# Substitutions in a nanobody against a bacterial sigma-70 region 2 domain

The target is an RNA polymerase sigma-70 region 2 domain-containing protein from unclassified Gammaproteobacteria, and the binder is a nanobody. Residues are numbered sequentially along each chain.

Target sequence: MQKQYQQAITQYRQRVFSFANYSLRAREDAEDITQDVFIKLWQNWQRLDHSKLNAWLMRVAHNAVVR

Starting binder sequence: QVQLVESGGGSVQPGGSLRLSCVVSGYTLSKLASGWFRQVPGKGLEWVSGISGRSGRTYYADSVKGRFTISQDNAKNTVYLQMNSLKPEDTAMYYCAAIDVFDYSEDGKFYWGKGTQVTVSS

The predicted pose of the binder on its target:
């Protein structure tokens, strides 16, 4: 679990950050959003279909940006 | 090196309270996403609570919402888990965990403590 979670961060963190930064045009807010998205990944790790992680992460990032 | 050291575990009767502490050394806590997991022997890890080090936003598993409070003290570089209204099913080894999603030196590092035991029984 711990290594798989770390691999997910490595694989997707820049995509999540770039989306939030592009949407918000505020680097510090985008960093906060990115951190929050990966905490939500922790929260949902057991129930998620890990083959669809990219789509899930981008949906969470989109929802975080709009609120 | 980053180290996470938990303390504050112990035995308590149902309905009681404990406060767990996780002292972080080797890294600034405000740069980390931190949280608590727990494990009952023979079962998998269960995520309990998390806190965003920069924004201070807090998150809870449904099973602990309203009873547990996560917080952090950046001056002491410490994460806390206040556990109230404890139940026998909260009995577990509690682990502090942290990750810096922006640590570019090794693609983000996941840090894990040794755990502190919480036992809730009559």
């Amino acid at each position: 679990m711990q290594k798989q979670y770390q691999q997910a961060i490595t694989q997707y963190r820049q995509r999540v950050f770039s989306f939030a930064n592009y949407s918000l045009r505020a680097r510090e807010d985008a960093e906060d959003i990115t951190q929050d998205v990966f905490i939500k990944l922790w929260q949902n790790w057991q129930r998620l279909d890990h083959s669809k992680l990219n789509a899930w992460l981008m949906r969470v990032a989109h929802n975080a940006v709009v609120r | 090196q980053v180290q996470l050291v938990e303390s504050g575990g112990g035995s308590v009767q149902p309905g009681g309270s404990l406060r767990l502490s996780c002292v972080v050394s080797g890294y600034t806590l405000s740069k980390l996403a931190s949280g608590w997991f727990r494990q009952v022997p023979g079962k998998g890890l269960e995520w309990v609570s998390g806190i965003s080090g920069r924004s201070g936003r807090t998150y809870y598993a449904d099973s602990v919402k309203g009873r547990f409070t996560i917080s952090q003290d950046n001056a002491k570089n410490t994460v806390y888990l206040q556990m109230n209204s404890l139940k026998p099913e909260d009995t577990a080894m509690y682990y502090c965990a942290a990750i810096d999603v922006f640590d570019y030196s090794e693609d983000g590092k996941f840090y894990w403590g040794k755990g502190t035991q919480v036992t809730v029984s009559s």

All structures and rankings here are computed, not measured, and the predicted effects on binding may be mistaken.

## 1. S52Y/Y59N/G108E

The first candidate changes three binder residues. In CDR2, S52 hydrogen-bonds to target D36, and Y59 lies against D36, I39 and K40. In CDR3, the backbone of G108 hydrogen-bonds to Q6.

This candidate ranks lower than the starting design, which remains the working design. Y52 keeps the bond to D36 and also reaches D32, but N59 is left merely near D36, and E108 touches Q6 without the backbone bond. The whole binder shifts, and W47 loses W42. Asparagine probably cannot replace the broad aromatic surface of Y59, though three simultaneous substitutions cannot be separated.

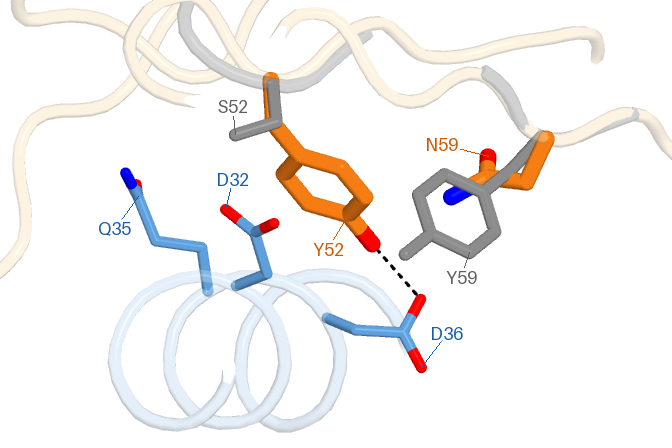
Close-up of S52Y and Y59N with target residues D32, Q35 and D36; the old side chains are gray, the new ones orange and the target's residues blue, with the old binder laid onto the new pose. Dashes in these pictures mark polar contacts in a single prediction; some don't hold up in repeat predictions, and the text doesn't count them.

## 2. R54K/Y104F/F110I

R54 in CDR2 sits among target acids: it contacts E28, hydrogen-bonds to that residue's backbone, and forms salt bridges with E31 and D32. In CDR3, Y104 rests on R13, while F110 covers Q2, Y5 and W42.

The candidate ranks about level with the working design, which stays unchanged. K54 keeps salt bridges with E28 and E31 but not the hydrogen bond to the E28 backbone. F104 still rests on R13; I110 retains only Y5. Lysine's positive charge likely preserves much of what arginine does here.

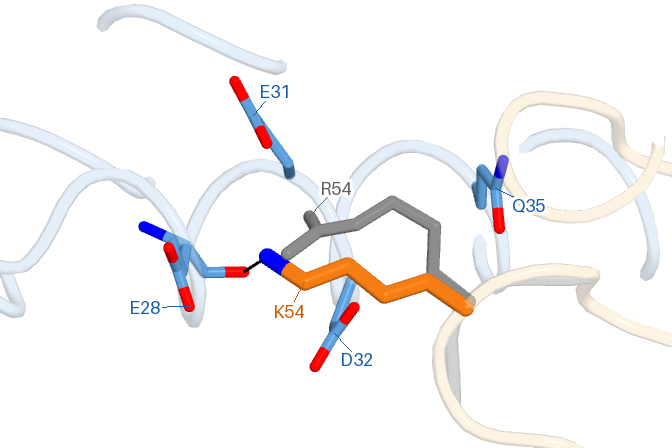
Close-up of R54K with target residues E28, E31, D32 and Q35.

## 3. K31R/Y59W/F102W

K31 in CDR1 comes only close to Q35. Y59 lies against D36, I39 and K40, and F102 in CDR3 touches E31 and T34.

Again there is no clear change in rank, and nothing is carried forward. R31 stays near Q35, W59 keeps all three of tyrosine's neighbors, and W102 adds F17. Elsewhere, S52 loses its hydrogen bond to D36. The even result may reflect that positions 59 and 102 both keep a large aromatic ring.

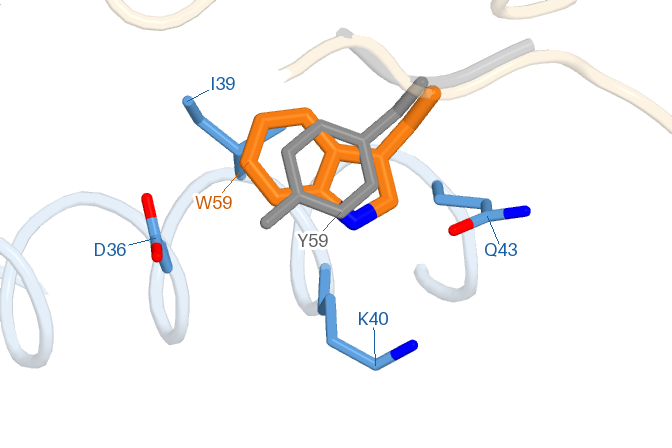
Close-up of Y59W with target residues D36, I39, K40 and Q43.

## 4. F102L/E106S

Two CDR3 residues change. F102 touches E31 and T34, and E106 has only slight contact with Q6.

The pair ranks higher, so L102 and S106 enter the working design. L102 keeps E31 and T34 and adds Q35. The backbone of S106 now hydrogen-bonds to R13, while V101 gives up its own backbone bond there and gains T34 and Q35. R54 loses its salt bridge with E31. A smaller hydrophobic side chain at 102 may suit this mixed surface, but the pair does not show which substitution matters.

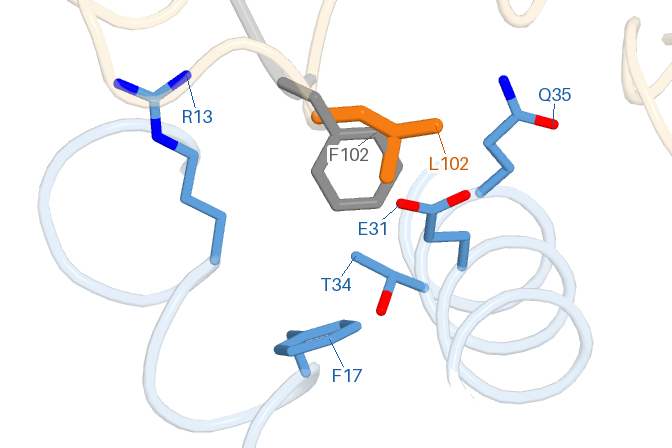
Close-up of F102L with target residues R13, F17, E31, T34 and Q35.

## 5. S30G/I51T

Neither residue is a major contact: S30 in CDR1 is near Q35, and I51 in CDR2 is near I39.

Together the substitutions rank lower, and the working design is kept. G30 loses its slight contact, while T51 stays near I39. Around them, L32 loses a backbone hydrogen bond to Q35, and the hydrogen bond of S52 moves from D36 to Q35. Threonine is more polar than isoleucine, which may suit the neighborhood of I39 less well, but the contacts give only a weak explanation.

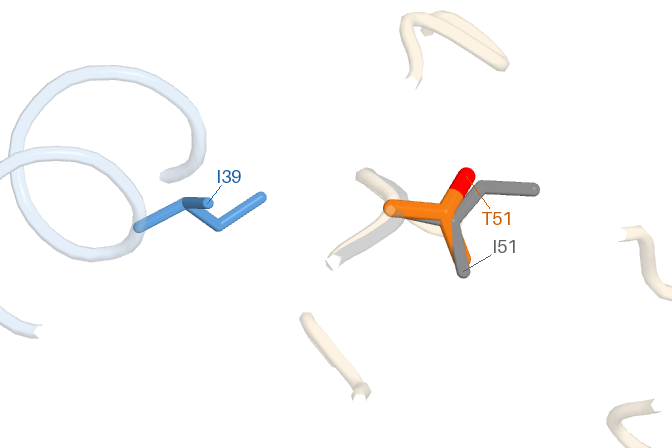
Close-up of I51T with target residue I39.

## 6. R57K/A98I

R57 in CDR2 forms a salt bridge with D36. A98 in CDR3 sits at the edge of W42.

This candidate also ranks lower, leaving the working design as it was. K57 preserves the salt bridge, and I98 remains only near W42. The hydrogen bond of S52 again moves from D36 to Q35, and L32 again loses its backbone bond to Q35, yet R54 regains a salt bridge with E31. The listed contacts do not account for the drop.

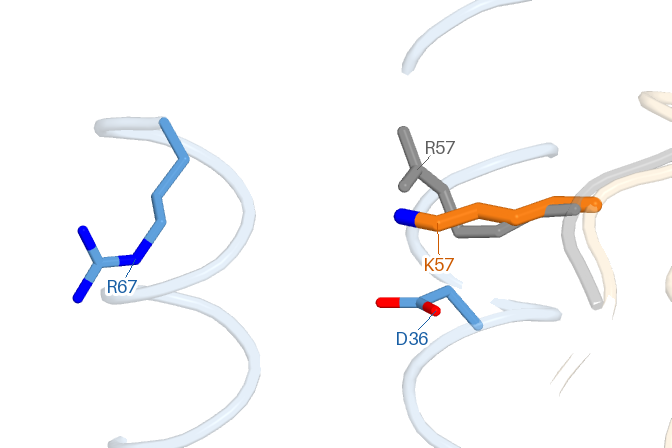
Close-up of R57K with target residues D36 and R67.

## 7. G35T/R54E

G35 in CDR1 lies near W42 with little contact. R54 bridges E28 and D32, and its side chain hydrogen-bonds to the backbone of E28.

The candidate falls far down the ranking and is not adopted. T35 does gain contact with W42, but E54 loses every arginine contact and sits close to E31 and D32, which carry the same negative charge. Repulsion at position 54 is the likely reason, although G35T could contribute.

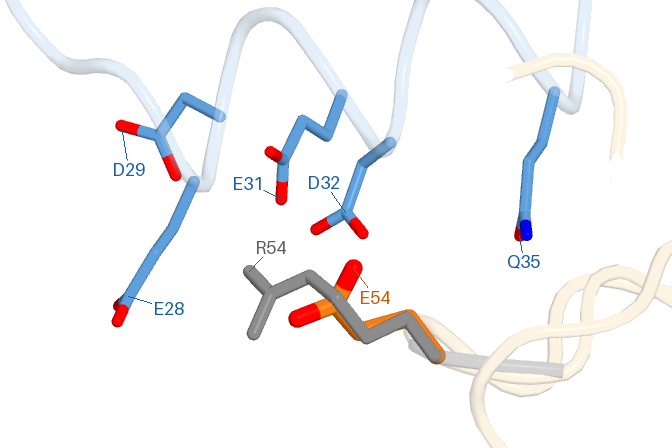
Close-up of R54E with target residues E28, D29, E31, D32 and Q35.

## 8. R54K/L102Y

R54K returns, now beside L102Y. R54 has the same E28 and D32 contacts as before, and L102 touches E31, T34 and Q35.

Here the pair ranks lower, so R54 and L102 stay. K54 holds one salt bridge, with E28, while still touching D32. Y102 retains E31 but loses T34 and Q35. The larger, more polar tyrosine may fit less well than leucine, although the weaker contacts of K54 could also play a part.

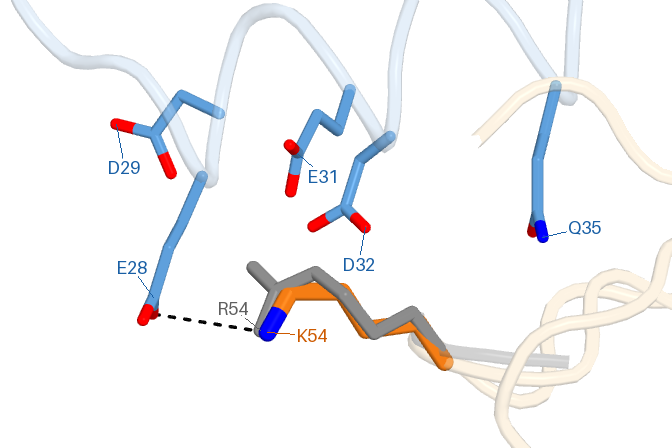
Close-up of R54K with target residues E28, D29, E31, D32 and Q35.

## 9. Y104F/F110H

Y104 rests on R13 and Q14. F110 covers Q2, Y5, Q6 and W42, and its backbone hydrogen-bonds to Q2 and Q6.

The candidate ranks higher, and both substitutions join the working design. F104 keeps its neighbors and adds F17. H110 stays against Y5 and W42, keeps the backbone bond to Q6, and gains a hydrogen bond to W42. Histidine plausibly helps by being both aromatic and polar, but the gain belongs to the pair.

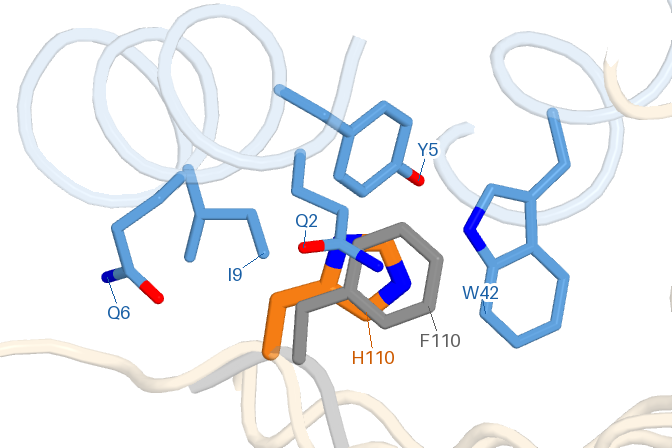
Close-up of F110H with target residues Q2, Y5, Q6, I9 and W42.

## 10. S106G/H110M

The backbone of S106 hydrogen-bonds to R13. H110 contacts Y5 and W42, hydrogen-bonds to W42, and bonds to Q6 through its backbone.

This combination ranks lower, and the working design stands. G106 keeps the backbone bond to R13. M110 still touches Y5 and W42 but loses both hydrogen bonds, while A97 loses W42 and I99 loses Y5. Methionine lacks histidine's polar ring, a likely though unisolated cause.

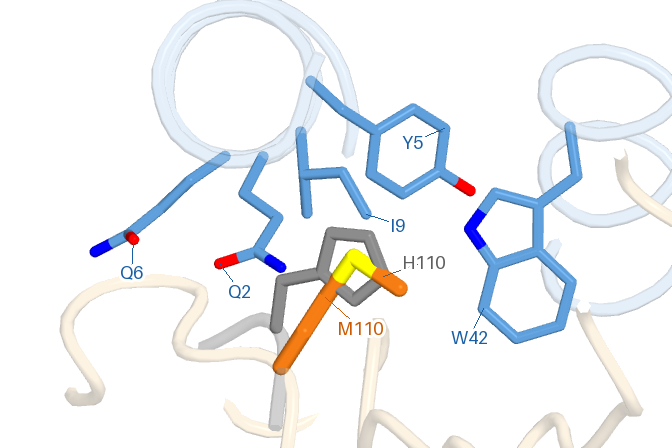
Close-up of H110M with target residues Q2, Y5, Q6, I9 and W42.

## 11. Y59I/I99L

Y59 hydrogen-bonds to D36 and lies against D36, I39 and K40. I99 in CDR3 fits among Y5, I9, F38 and W42.

The result ranks lower, so neither substitution is kept. I59 loses all of tyrosine's contacts and touches only Q43; L99 keeps Y5, F38 and W42 but loses I9. Isoleucine has neither the aromatic ring nor the hydroxyl of tyrosine, which probably matters at 59, but L99 may share the cost.

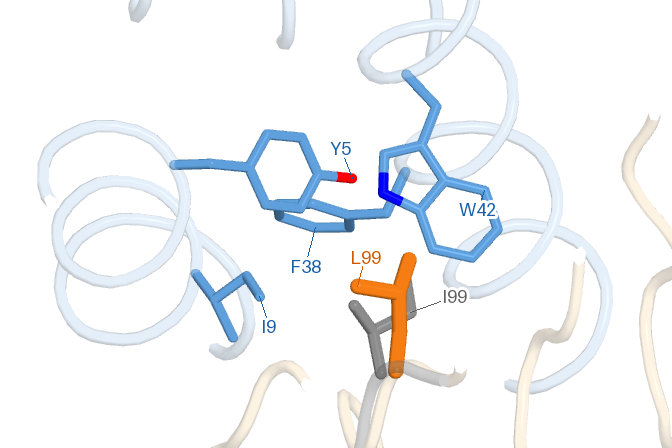
Close-up of I99L with target residues Y5, I9, F38 and W42.

## 12. S30K/L102Y

S30 is close to Q35 without substantial contact. L102 touches E31, T34 and Q35.

Once more the candidate ranks lower, and the working design does not change. K30 stays at the edge of Q35, and Y102 keeps only E31. R54 gains a salt bridge with D29, but K31 loses a backbone hydrogen bond to Q35, and V101 loses I9. Tyrosine again appears to be a poorer fit than leucine, with K30 a possible contributor.

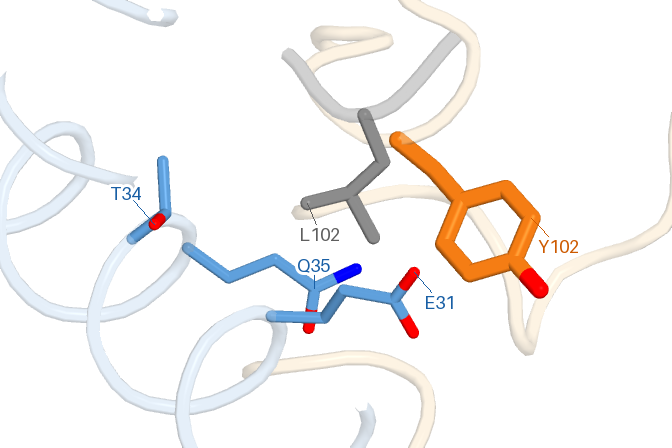
Close-up of L102Y with target residues E31, T34 and Q35.

## 13. S34R/G50P

S34 in CDR1 is near W42, and G50 in CDR2 is near I39; neither makes much contact.

The candidate ranks far lower and is set aside. R34 ends up near Q35, and P50 presses against I39. Meanwhile A33 loses Q35, S55 loses D32, and Y59 loses D36. Proline is rigid and arginine is large and charged, so either could disturb the surrounding loops; the pair does not reveal which does.

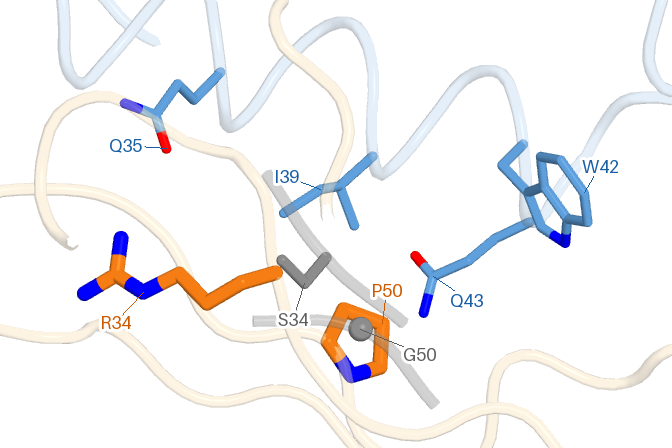
Close-up of S34R and G50P with target residues Q35, I39, W42 and Q43.

## 14. R54W/G108Q/K109S

R54 has salt bridges with E28 and D32, and its backbone hydrogen-bonds to Q35. The backbone of G108 bonds to Q6, and K109 lies near Q6 and I9.

This trio ranks lower, and all three original residues remain. W54 still touches E28 and D32 and keeps the backbone bond to Q35, but its salt bridges are gone. Q108 loses its backbone bond, and S109 rests on I9. K31 and R57 gain salt bridges with E31 and D32, respectively. Loss of positive charge at 54 is a reasonable suspect, not an isolated one.

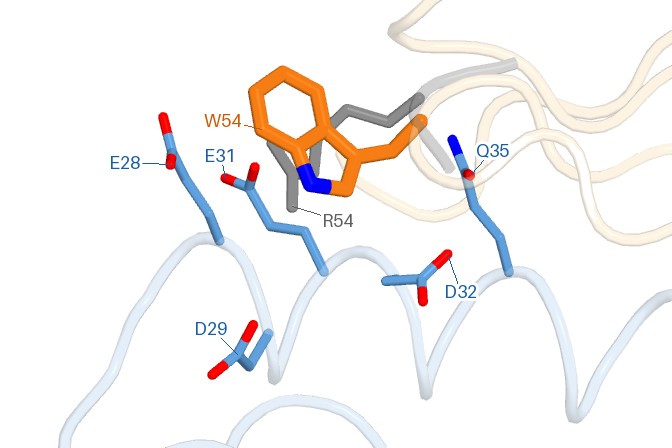
Close-up of R54W with target residues E28, D29, E31, D32 and Q35.

## 15. G35A/G53Y/L102Y

G35 lies near W42, the backbone of G53 in CDR2 hydrogen-bonds to Q35, and L102 touches E31, T34 and Q35.

With these substitutions the candidate ranks far lower, and the working design persists. A35 gains W42, but Y53 loses the backbone bond. Y102 hydrogen-bonds to the backbones of E31 and D32 and keeps Q35, yet loses T34. New polar contacts therefore do not rescue the combination. Tyrosine's bulk at 53 may be costly where glycine sits close to the target.

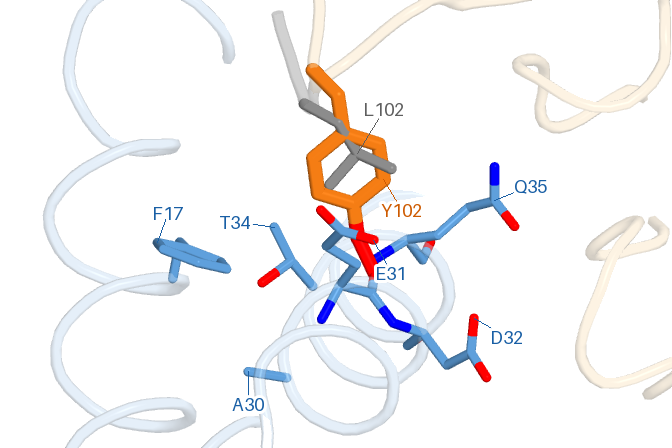
Close-up of L102Y with target residues F17, A30, E31, D32, T34 and Q35.

## 16. G35H/D103N/D107P

G35 has little contact with W42. In CDR3, the backbones of D103 and D107 hydrogen-bond to R13 and T10, respectively.

The candidate ranks higher, and H35, N103 and P107 become part of the working design. H35 lies against I39 and W42. N103 keeps its backbone bond, while P107 loses the one to T10. Y59 gains Q43, although A97 loses W42 and I99 loses Y5. Histidine's ring offers a surface that glycine lacks, a plausible benefit, but the three substitutions are not tested apart.

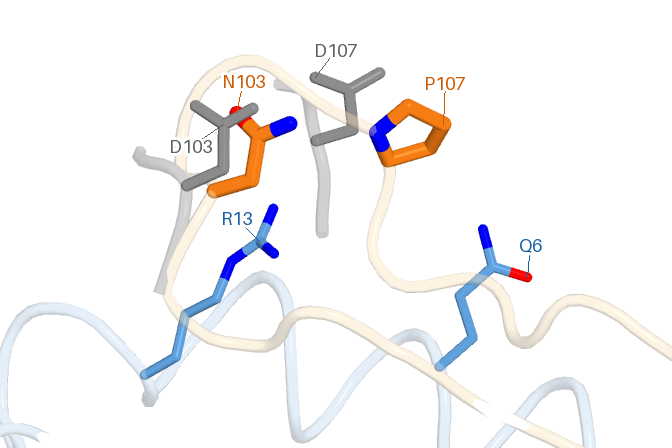
Close-up of D103N and D107P with target residues Q6 and R13.

## 17. I99Y/G108A

I99 now rests on I9 alone. G108 is near Q6, I9, T10 and R13 without firm contact.

The candidate ranks far lower, so the working design is retained. Y99 touches both Y5 and I9, and A108 gains I9 and backbone hydrogen bonds to Q6 and T10. Nearby, however, V101 loses Q35, L102 loses F17, and K109 loses Q6. The added bulk may disturb these neighbors, but the contacts do not fully explain so large a drop.

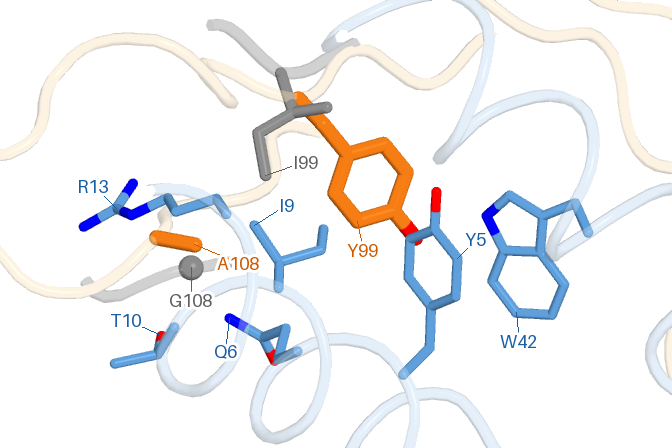
Close-up of I99Y and G108A with target residues Y5, Q6, I9, T10, R13 and W42.

## The final design

The best design is the candidate with G35H/D103N/D107P, which also carries F102L, E106S, Y104F and F110H from earlier rounds. It ranks far higher than the starting design, and its predicted interface is confident.

Final binder sequence: QVQLVESGGGSVQPGGSLRLSCVVSGYTLSKLASHWFRQVPGKGLEWVSGISGRSGRTYYADSVKGRFTISQDNAKNTVYLQMNSLKPEDTAMYYCAAIDVLNFSSPGKHYWGKGTQVTVSS

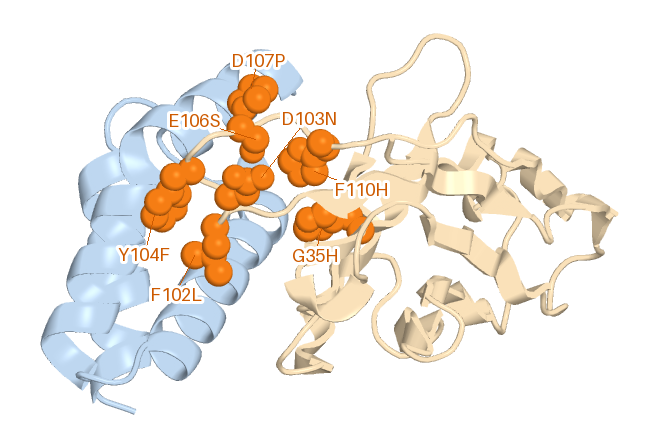
The whole final complex, with the target in pale blue, the binder in pale orange and the side chains that differ from the start as orange spheres.

## What this target wants from a binder

The predictions favor a positive charge at binder position 54, facing target E28, E31 and D32. Arginine is the safest choice; lysine ranks level in one combination and lower in another. Glutamate is the clearest substitution to avoid, and tryptophan also appears in a lower-ranked candidate.

Position 59 favors a large aromatic side chain against D36, I39 and K40. Tyrosine and tryptophan both fit, whereas asparagine and isoleucine appear only in candidates that rank lower.

At 102, leucine is favored beside E31 and T34. Tyrosine ranks lower in all three of its combinations, but always with other changes. At 110, histidine suits Y5 and W42 by joining an aromatic ring to a hydrogen bond. Phenylalanine at 104 and histidine at 35 are also favored, though each arrives with other substitutions.

Isoleucine at 99 is worth keeping: leucine and tyrosine both coincide with lower ranks. So is glycine at 108, where glutamate, glutamine and alanine do the same. Proline at 50 and tyrosine at 53 are best avoided, with the same caution about combined changes. Finally, added contacts alone are a poor guide, since several candidates gain them and still rank lower.